# Side-chain replacements in a nanobody directed at a polyhydroxyalkanoic acid system protein

A site built from helices and strands asks a binder to cover nonpolar side chains while also accommodating charged residues and exposed backbone groups. The target, a polyhydroxyalkanoic acid system protein from Gammaproteobacteria, posed this problem to a 123-residue nanobody (VHH). All structures and outcomes described here were computed, and none was verified experimentally.

Target sequence: MTDEFASIVLGDEYDAVLRNALHIVLFRLGAVGIDKSWAVGGSQEIKVAEVELMGGKVKIESETFVGLTIFGPQFIVDEIADKVRQELSL

Starting nanobody sequence: EVQLLESGGGEVQPGGSLRLSCAASGFTLGRPAMSWYRQAPGKQREWVSVITTDGGTYYAESVKGRFTISRDNAKNTLYLQMSSLRAEDTAVYYCVRRDFSPGSPWLDFVNYWGQGTLVTVKP

Co-folded model of the target and the binder:
């Protein structure tokens, strides 16, 4: 049973190829945008987007010195990560 | 401009069937993922089903086995076949398509929503 939430760091927050791969995967899976926010503190920045995918909410964070991270129900974030890895291999 | 128009809603008895359609126009490329959402009076909008760009289908648990999503790419039309309808299925049903440019600086999603079609399942 798993309504468990998980987080996966996909890679560096400044990696444009990775970011584009994530965008493509979310587009292909039909993610619906819910909300966006961001914060800046000195030279650090965190951007947050929230999407809905397959009935669950996924939070995507781009955070300086932390990376590009997705949070959500385990099965959804695993699916996203698997698809992103596939996209990058092509 | 992108336009989505739902149709096929109406009144039906419990156990009945309806087929919803969503005609899409103004799209330039591809076979986008498309979804159905619904909103019952006084409730938040909830996801019902999605058909992905590669044709995979996924359903909310509350509708599995009763609803079937499909798409006719030649007609640019999305369908939701609903059967074994229950009172709790009463809602305005919306189709949703998303469109965004790959390479956007930050997840700049643009969601396109239809105006909705009302499904009423009589008690």
């Amino acid at each position: 049973m798993t309504d468990e939430f998980a987080s996966i760091v996909l890679g560096d927050e400044y990696d444009a190829v990775l970011r584009n791969a994530l965008h493509i995967v979310l587009f292909r899976l039909g993610a619906v945008g819910i909300d966006k926010s961001w914060a800046v503190g000195g030279s650090q920045e965190i951007k947050v987007a929230e999407v809905e995918l397959m009935g669950g909410k996924v939070k995507i964070e781009s955070e300086t010195f932390v990376g590009l991270t997705i949070f959500g129900p385990q099965f959804i974030v695993d699916e996203i990560a698997d698809k992103v890895r596939q996209e990058l291999s092509l | 401009e992108v336009q989505l128009l739902e149709s096929g809603g109406g009144e039906v008895q419990p156990g009945g069937s309806l087929r919803l359609s969503c005609a899409a126009s103004g799209f330039t490329l591809g076979r986008p993922a498309m979804s159905w959402y619904r909103q019952a009076p006084g409730k938040q909008r909830e996801w019902v089903s999605v058909i992905t760009t590669d044709g995979g289908t996924y359903y909310a648990e509350s509708v599995k086995g009763r609803f079937t999503i499909s798409r006719d790419n030649a007609k640019n039309t999305l369908y939701l076949q609903m059967s074994s309808l229950r009172a709790e299925d009463t809602a305005v049903y919306y189709c949703v398509r998303r469109d965004f440019s790959p390479g956007s600086p930050w997840l700049d999603f643009v969601n396109y929503w239809g105006q909705g079609t009302l499904v009423t399942v009589k008690p």

Numbering is sequential along each chain and follows no antibody scheme. Every replacement was made in the binder, and each variant was built on and compared with the running best, initially the starting design.

## P32Y

In predicted binding, the P32Y variant was impaired. Binder P32, in CDR1, had rested against target F27, but the tyrosine variant could not be placed reliably on the target, so no new contacts were available to explain the loss. Proline was retained.

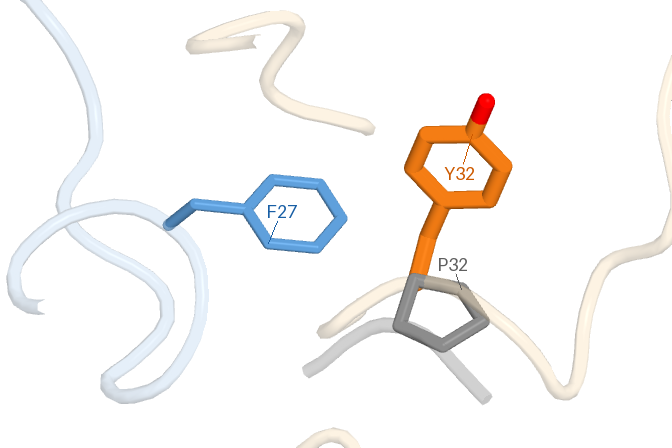
P32Y beside target F27, with the old side chain in gray, the new one in orange and the target in blue. Throughout, dashed lines are the polar contacts of just the one model drawn; the discussion ignores those that don't recur across predictions.

## S101P

Introducing S101P was predicted to leave binding intact. Neither serine nor proline at this CDR3 position touched the target consistently. Elsewhere, binder W106 and F109 gained contacts with the helix bearing target H23, while F109 left target V51 and binder N111 lost its hydrogen bond to target G33. These shifts may have offset one another, and serine stayed.

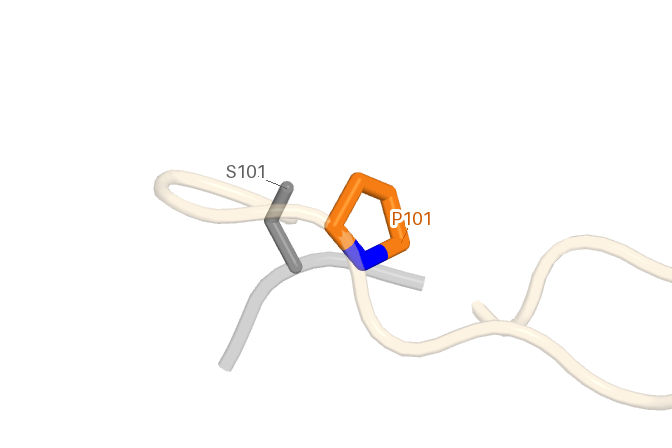
S101P, with the old binder laid onto the new pose and no target residue close enough to draw.

## P105W

P105W came out level with the running best in the predictions. In CDR3, the proline backbone had formed a hydrogen bond with target R19, whereas tryptophan lay against target K47. The much larger side chain apparently traded one interaction for another and was not adopted.

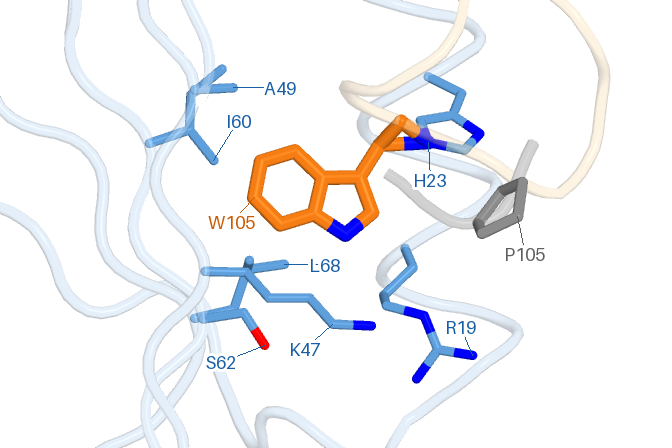
P105W, with the old binder laid onto the new pose, near target R19, H23, K47 and I60.

## T53S

Set against the running best, the T53S variant was indistinguishable in computed binding. Both residues at this CDR2 position contacted target R28 and formed a backbone-to-backbone hydrogen bond with it. Such a bond does not require the threonine methyl group, which probably explains the tolerance. Threonine was kept.

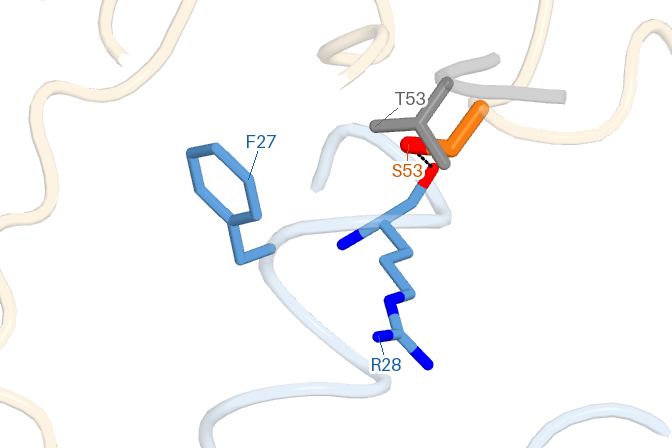
T53S beside target F27 and R28.

## P102N

In the modelling, P102N appeared to be neutral. This CDR3 position made no lasting target contact before or after. Binder W106 and F109 gained packing around target H23, while hydrogen bonds from binder Y37 to target E52 and from binder N111 to target G33 disappeared. The rigid proline ring seemed dispensable, but the running best did not change.

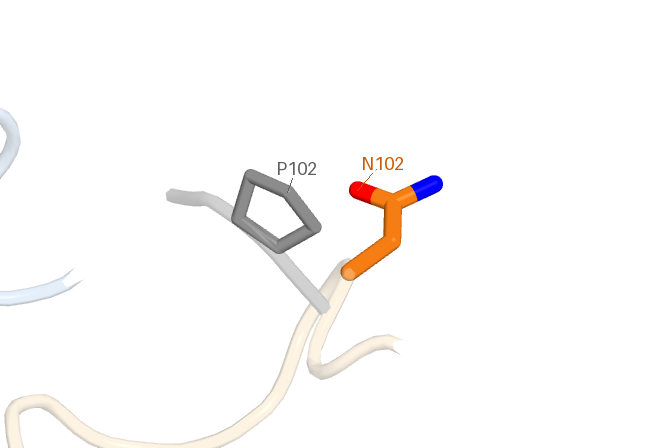
P102N, with the old binder superimposed on the new pose and no target residue near enough to show.

## D108L

Predicted binding of the D108L variant was unchanged. Binder D108, in CDR3, had formed a salt bridge with target K36, and leucine found no steady partner. The ion pair may have contributed little overall, as is common where water competes for both charges. Aspartate remained in place.

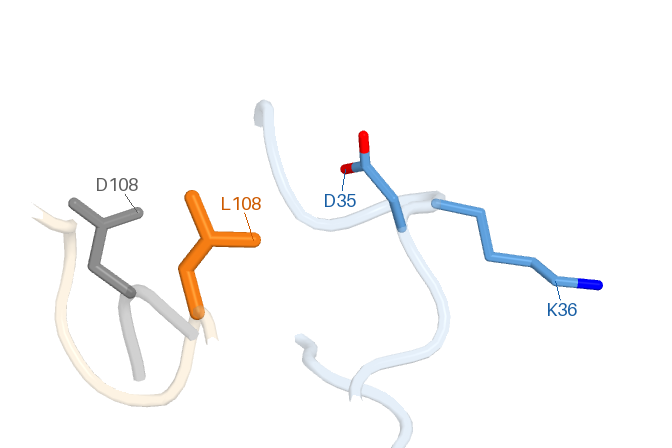
D108L near target D35 and K36.

## R98A

Introducing R98A was predicted to raise binding greatly. In CDR3, arginine had lain against target F27 and A31 and donated a hydrogen bond to the A31 backbone. Alanine only grazed target F27, A31, V32 and G33. Meanwhile, binder F109 shifted from target L26 and V51 to the strand residues I34 and D35, and binder N111 settled against target G33.

A residue with plausible contacts had thus been a liability. Arginine is long and costly to remove from water, and its removal may have let the rest of CDR3 fit better along the strand. This variant became the running best.

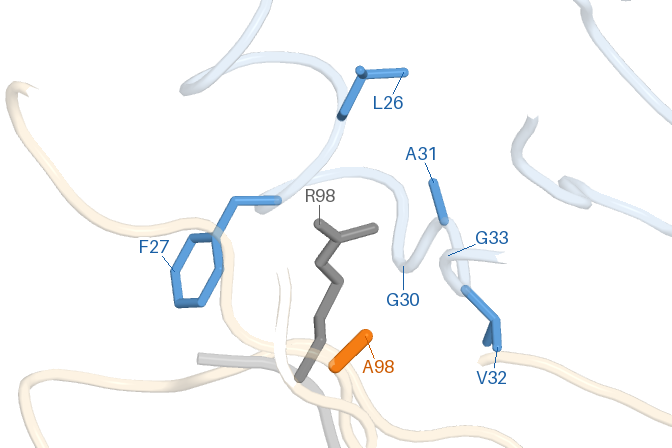
R98A among target L26, F27, G30, A31, V32 and G33.

## Y58L

Y58L was expected to perform on a par with the running best, which now carried R98A. Leucine at this CDR2 position covered target M54 as tyrosine had, and binder T53 gained contact with target F27. The flexible, nonpolar methionine seemed to accept either an aliphatic or an aromatic partner. Tyrosine was retained.

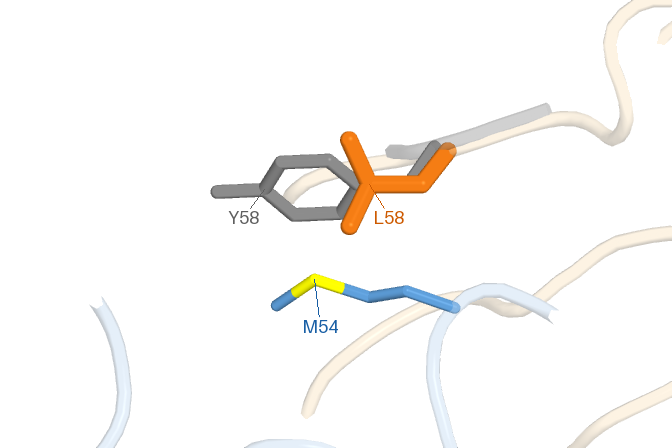
Y58L beside target M54.

## P32Y on the R98A background

Compared with the running best, this P32Y variant was superior in predicted binding. Tyrosine, like proline, contacted target F27, but offered it a broader, aromatic surface. Binder T53 also reached F27, and binder W106 gained a backbone hydrogen bond to target K36, although binder V96 and N111 lost packing against target V32 and G33, respectively.

The same replacement had been unfavorable when binder position 98 was arginine. Since that arginine also lay against target F27, the two large side chains may have competed for space. R98A+P32Y became the running best.

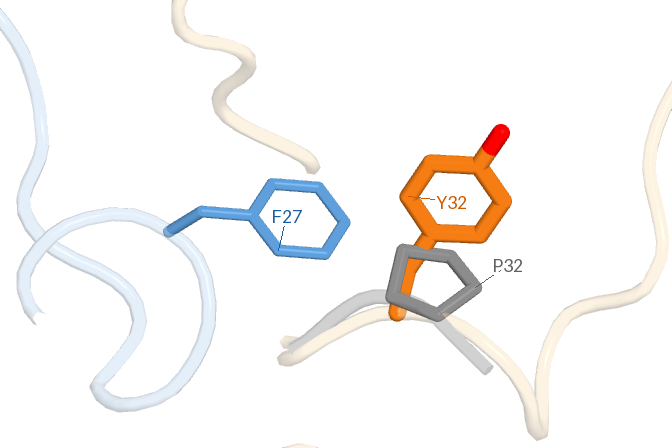
P32Y on the R98A background, beside target F27.

## L107S

According to the predictions, L107S appeared to compromise binding. This CDR3 leucine had bridged target H23 on a helix and target A49 and I60 on the strands, whereas serine merely brushed target K36. A short, polar side chain probably left that largely nonpolar patch poorly covered, and new contacts made by binder F100 and W106 did not compensate. Leucine was kept.

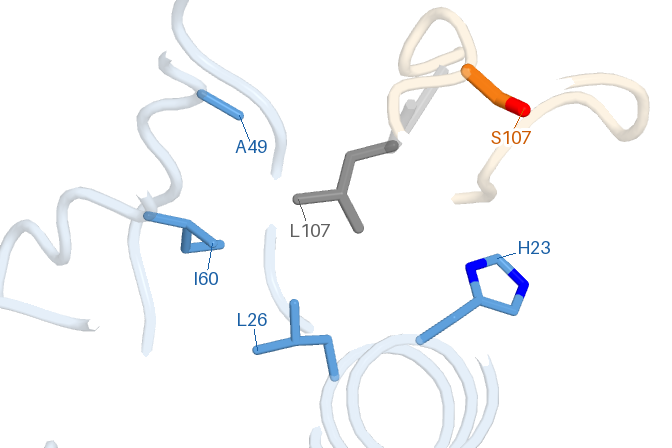
L107S near target H23, L26, A49 and I60.

## W106L

For the W106L variant, computed binding was essentially unaltered. The CDR3 tryptophan had spread across target R19, K47, V48, A49, I60, S62 and L68. Leucine still covered target K47, A49, I60 and S62, added E61, and made a backbone hydrogen bond to target H23 in place of the one to K36. A smaller hydrophobic residue apparently sufficed, though it offered no advantage and was not carried forward.

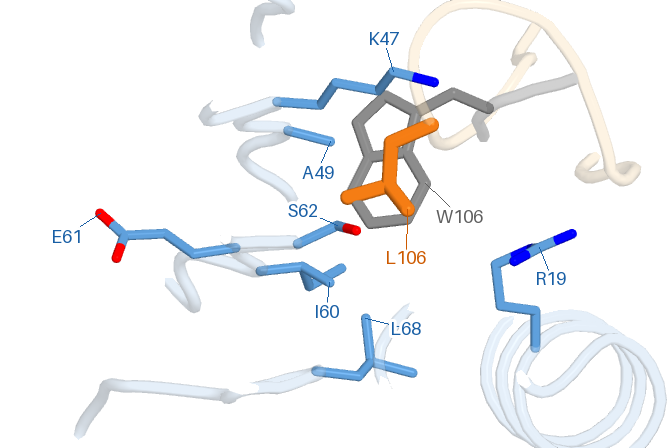
W106L among target R19, K47, A49, I60, E61, S62 and L68.

## Y58F

Introducing Y58F was predicted to preserve binding. Phenylalanine maintained the CDR2 contact with target M54 without the tyrosine hydroxyl. Together with Y58L, this suggested that a nonpolar surface was enough at this position. The running best kept its tyrosine.

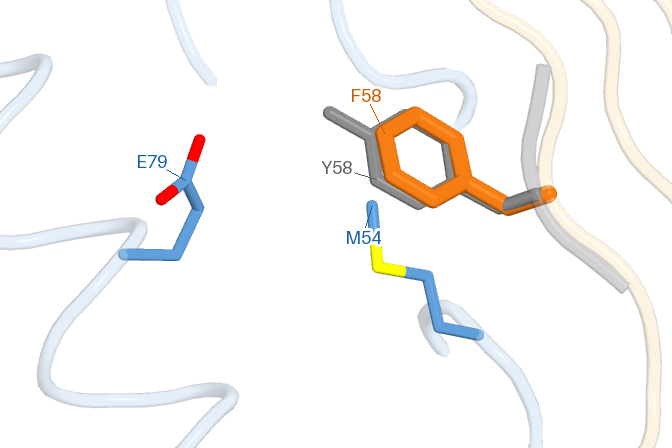
Y58F near target M54 and E79.

## S104A

S104A finished even with the running best in the modelling. The CDR3 serine had only skimmed target H23, while the alanine backbone formed a hydrogen bond with target R19. The backbone bond to target K36 passed from binder W106 to L107, and binder F109 lost contact with that lysine. The loop seemed to rearrange without net benefit, so serine stayed.

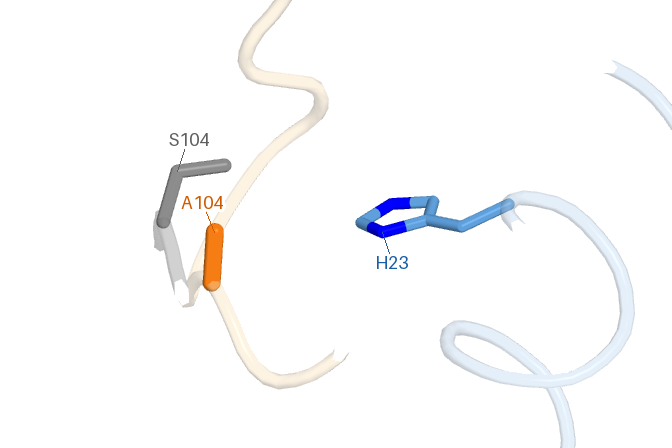
S104A beside target H23.

## F109S

Relative to the running best, the F109S variant showed inferior predicted binding. The CDR3 phenylalanine had lain along target G33, I34, D35 and K36. Serine scarcely reached G33, and the backbone bond between binder W106 and target K36 was lost. Glycine leaves a strand's backbone accessible to a flat ring, and serine was presumably too small to cover this surface. Phenylalanine was retained.

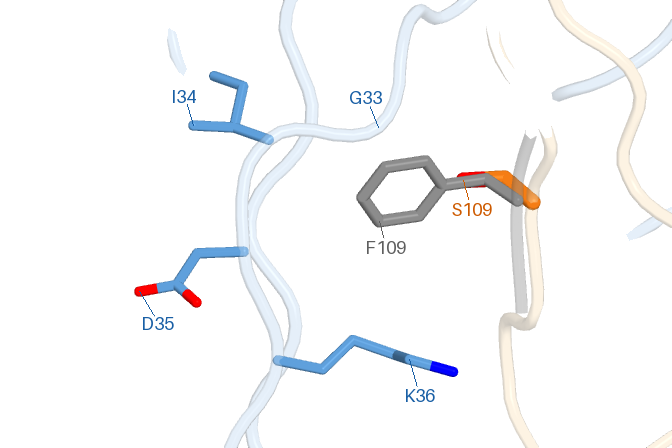
F109S alongside target G33, I34, D35 and K36.

## A33S

In the calculations, A33S appeared to weaken binding. Binder A33, in CDR1, had made only glancing contact with the target from F27 to G30. Serine formed a hydrogen bond with the backbone of target R28, but binder T53 lost its own backbone bond to R28 and its packing against target F27 and R28. The added hydroxyl may have displaced a better set of interactions, and alanine was kept.

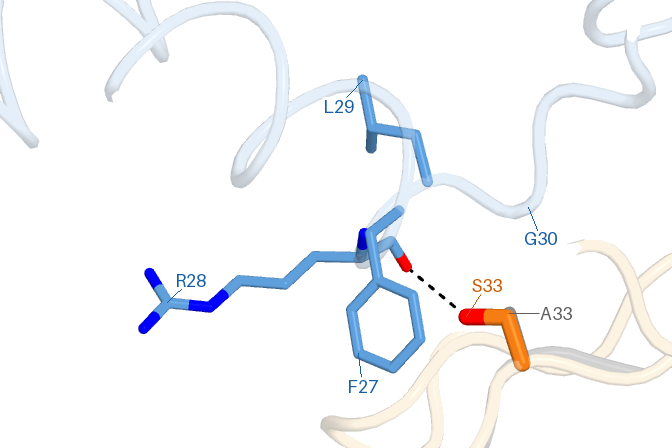
A33S near target F27, R28, L29 and G30.

## N111F

In predicted binding, the N111F variant was severely impaired. This CDR3 asparagine had formed a hydrogen bond with the backbone of target G33. Phenylalanine pressed against target V32 and G33 instead, and binder W106 lost its contacts with target K36, K47 and V48.

The ring probably denied a backbone group its polar partner and disturbed the loop through its bulk. Gains elsewhere, including a hydrogen bond from binder Y58 to target E79, did not offset this. Asparagine remained.

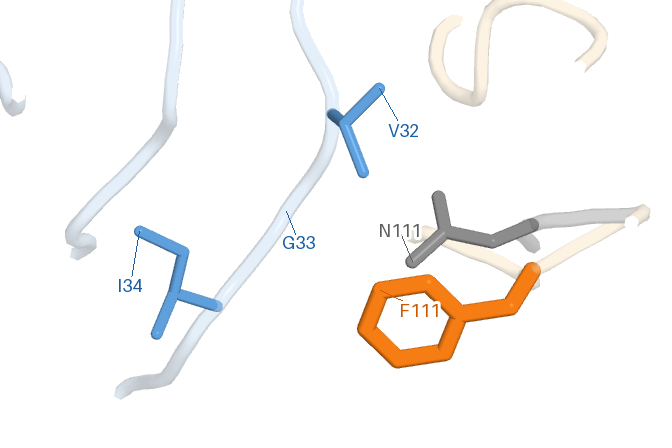
N111F beside target V32, G33 and I34.

## Y32L

Introducing Y32L was expected to lower binding. Leucine in CDR1 still touched target F27, but binder A98 lost contact with target V32 and binder W106 lost its backbone bond to target K36, despite new contacts from binder V96 and P105. With alanine at binder position 98, an aromatic ring may have suited target F27 better than a branched aliphatic group. Tyrosine was retained.

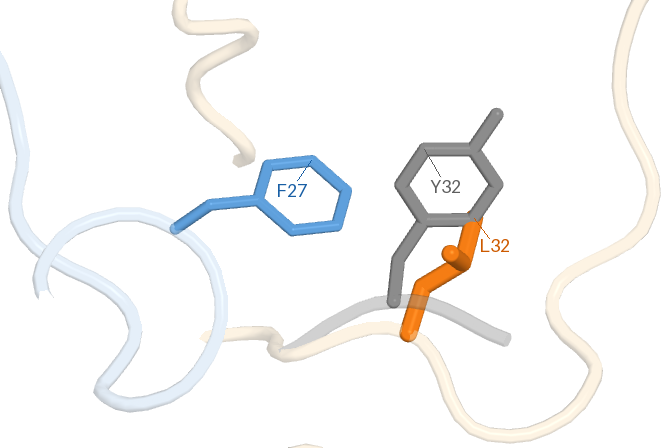
Y32L beside target F27.

## W106Y

W106Y was predicted to come out level with the running best. Of the tryptophan's broad set of contacts, tyrosine preserved only the one with target K47. The contacts did not explain why this cost so little, although the outcome agreed with the tolerance seen for W106L. Tryptophan stayed in CDR3.

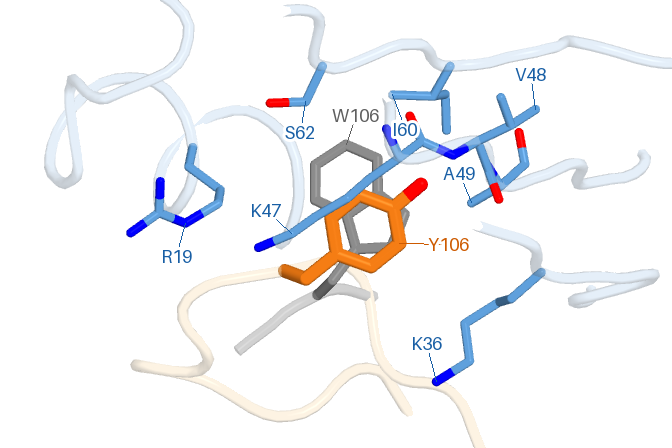
W106Y among target R19, K36, K47, V48, A49, I60 and S62.

## A98F

Set against the running best, the A98F variant was inferior in computed binding. Alanine in the running best contacted target V32, while phenylalanine also reached target F27, A31 and G33. Further along CDR3, binder F100 exchanged target V51 for H23, and binder W106 lost target V48 and its bond to target K36. Because uncharged phenylalanine and charged arginine both fared worse than alanine, bulk was the likely shared problem. The replacement was rejected.

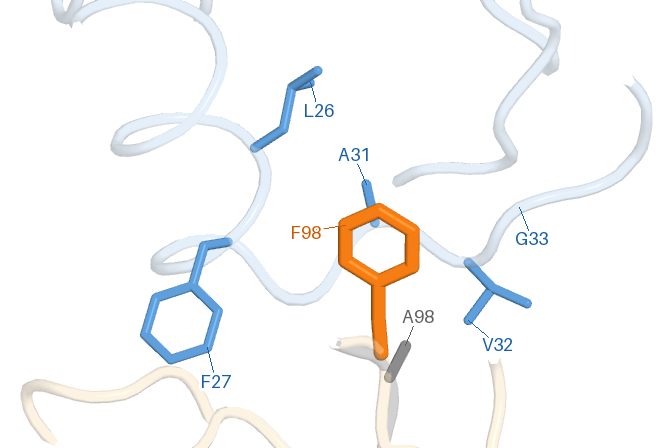
A98F among target L26, F27, A31, V32 and G33.

## R98A+P32Y

The best design overall was R98A+P32Y. Its predicted binding was far better than that of the starting design, and its interface was modelled with moderate confidence.

Final nanobody sequence: EVQLLESGGGEVQPGGSLRLSCAASGFTLGRYAMSWYRQAPGKQREWVSVITTDGGTYYAESVKGRFTISRDNAKNTLYLQMSSLRAEDTAVYYCVRADFSPGSPWLDFVNYWGQGTLVTVKP

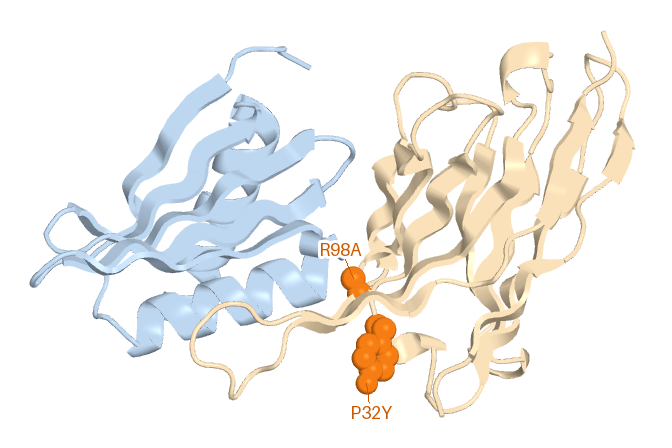
The whole final complex, with the target in pale blue, the binder in pale orange and the side chains changed by R98A+P32Y as orange spheres.

The predictions favored a small residue at binder position 98 and, given that space, tyrosine at position 32 against target F27. In CDR3 they favored hydrophobic L107 between the target's helix and strands, aromatic F109 along target G33 to K36, and compact, polar N111 bonded to the target backbone. Binder F100, T52 and the framework residues Y37 and W47 also lined the interface, but were never replaced, so their requirements remained unknown.

Other contacting positions were permissive. The binder accepted leucine or phenylalanine at 58, leucine or tyrosine at 106 and, on the starting background, serine at 53 and loss of the salt bridge at 108. The predictions disfavored bulk at binder positions 98 and 111, serine in place of the nonpolar residues at 107 and 109, leucine in place of tyrosine at 32, and a hydroxyl at 33. Overall, they favored side chains that left their neighbors well seated, even when an alternative made more contacts of its own.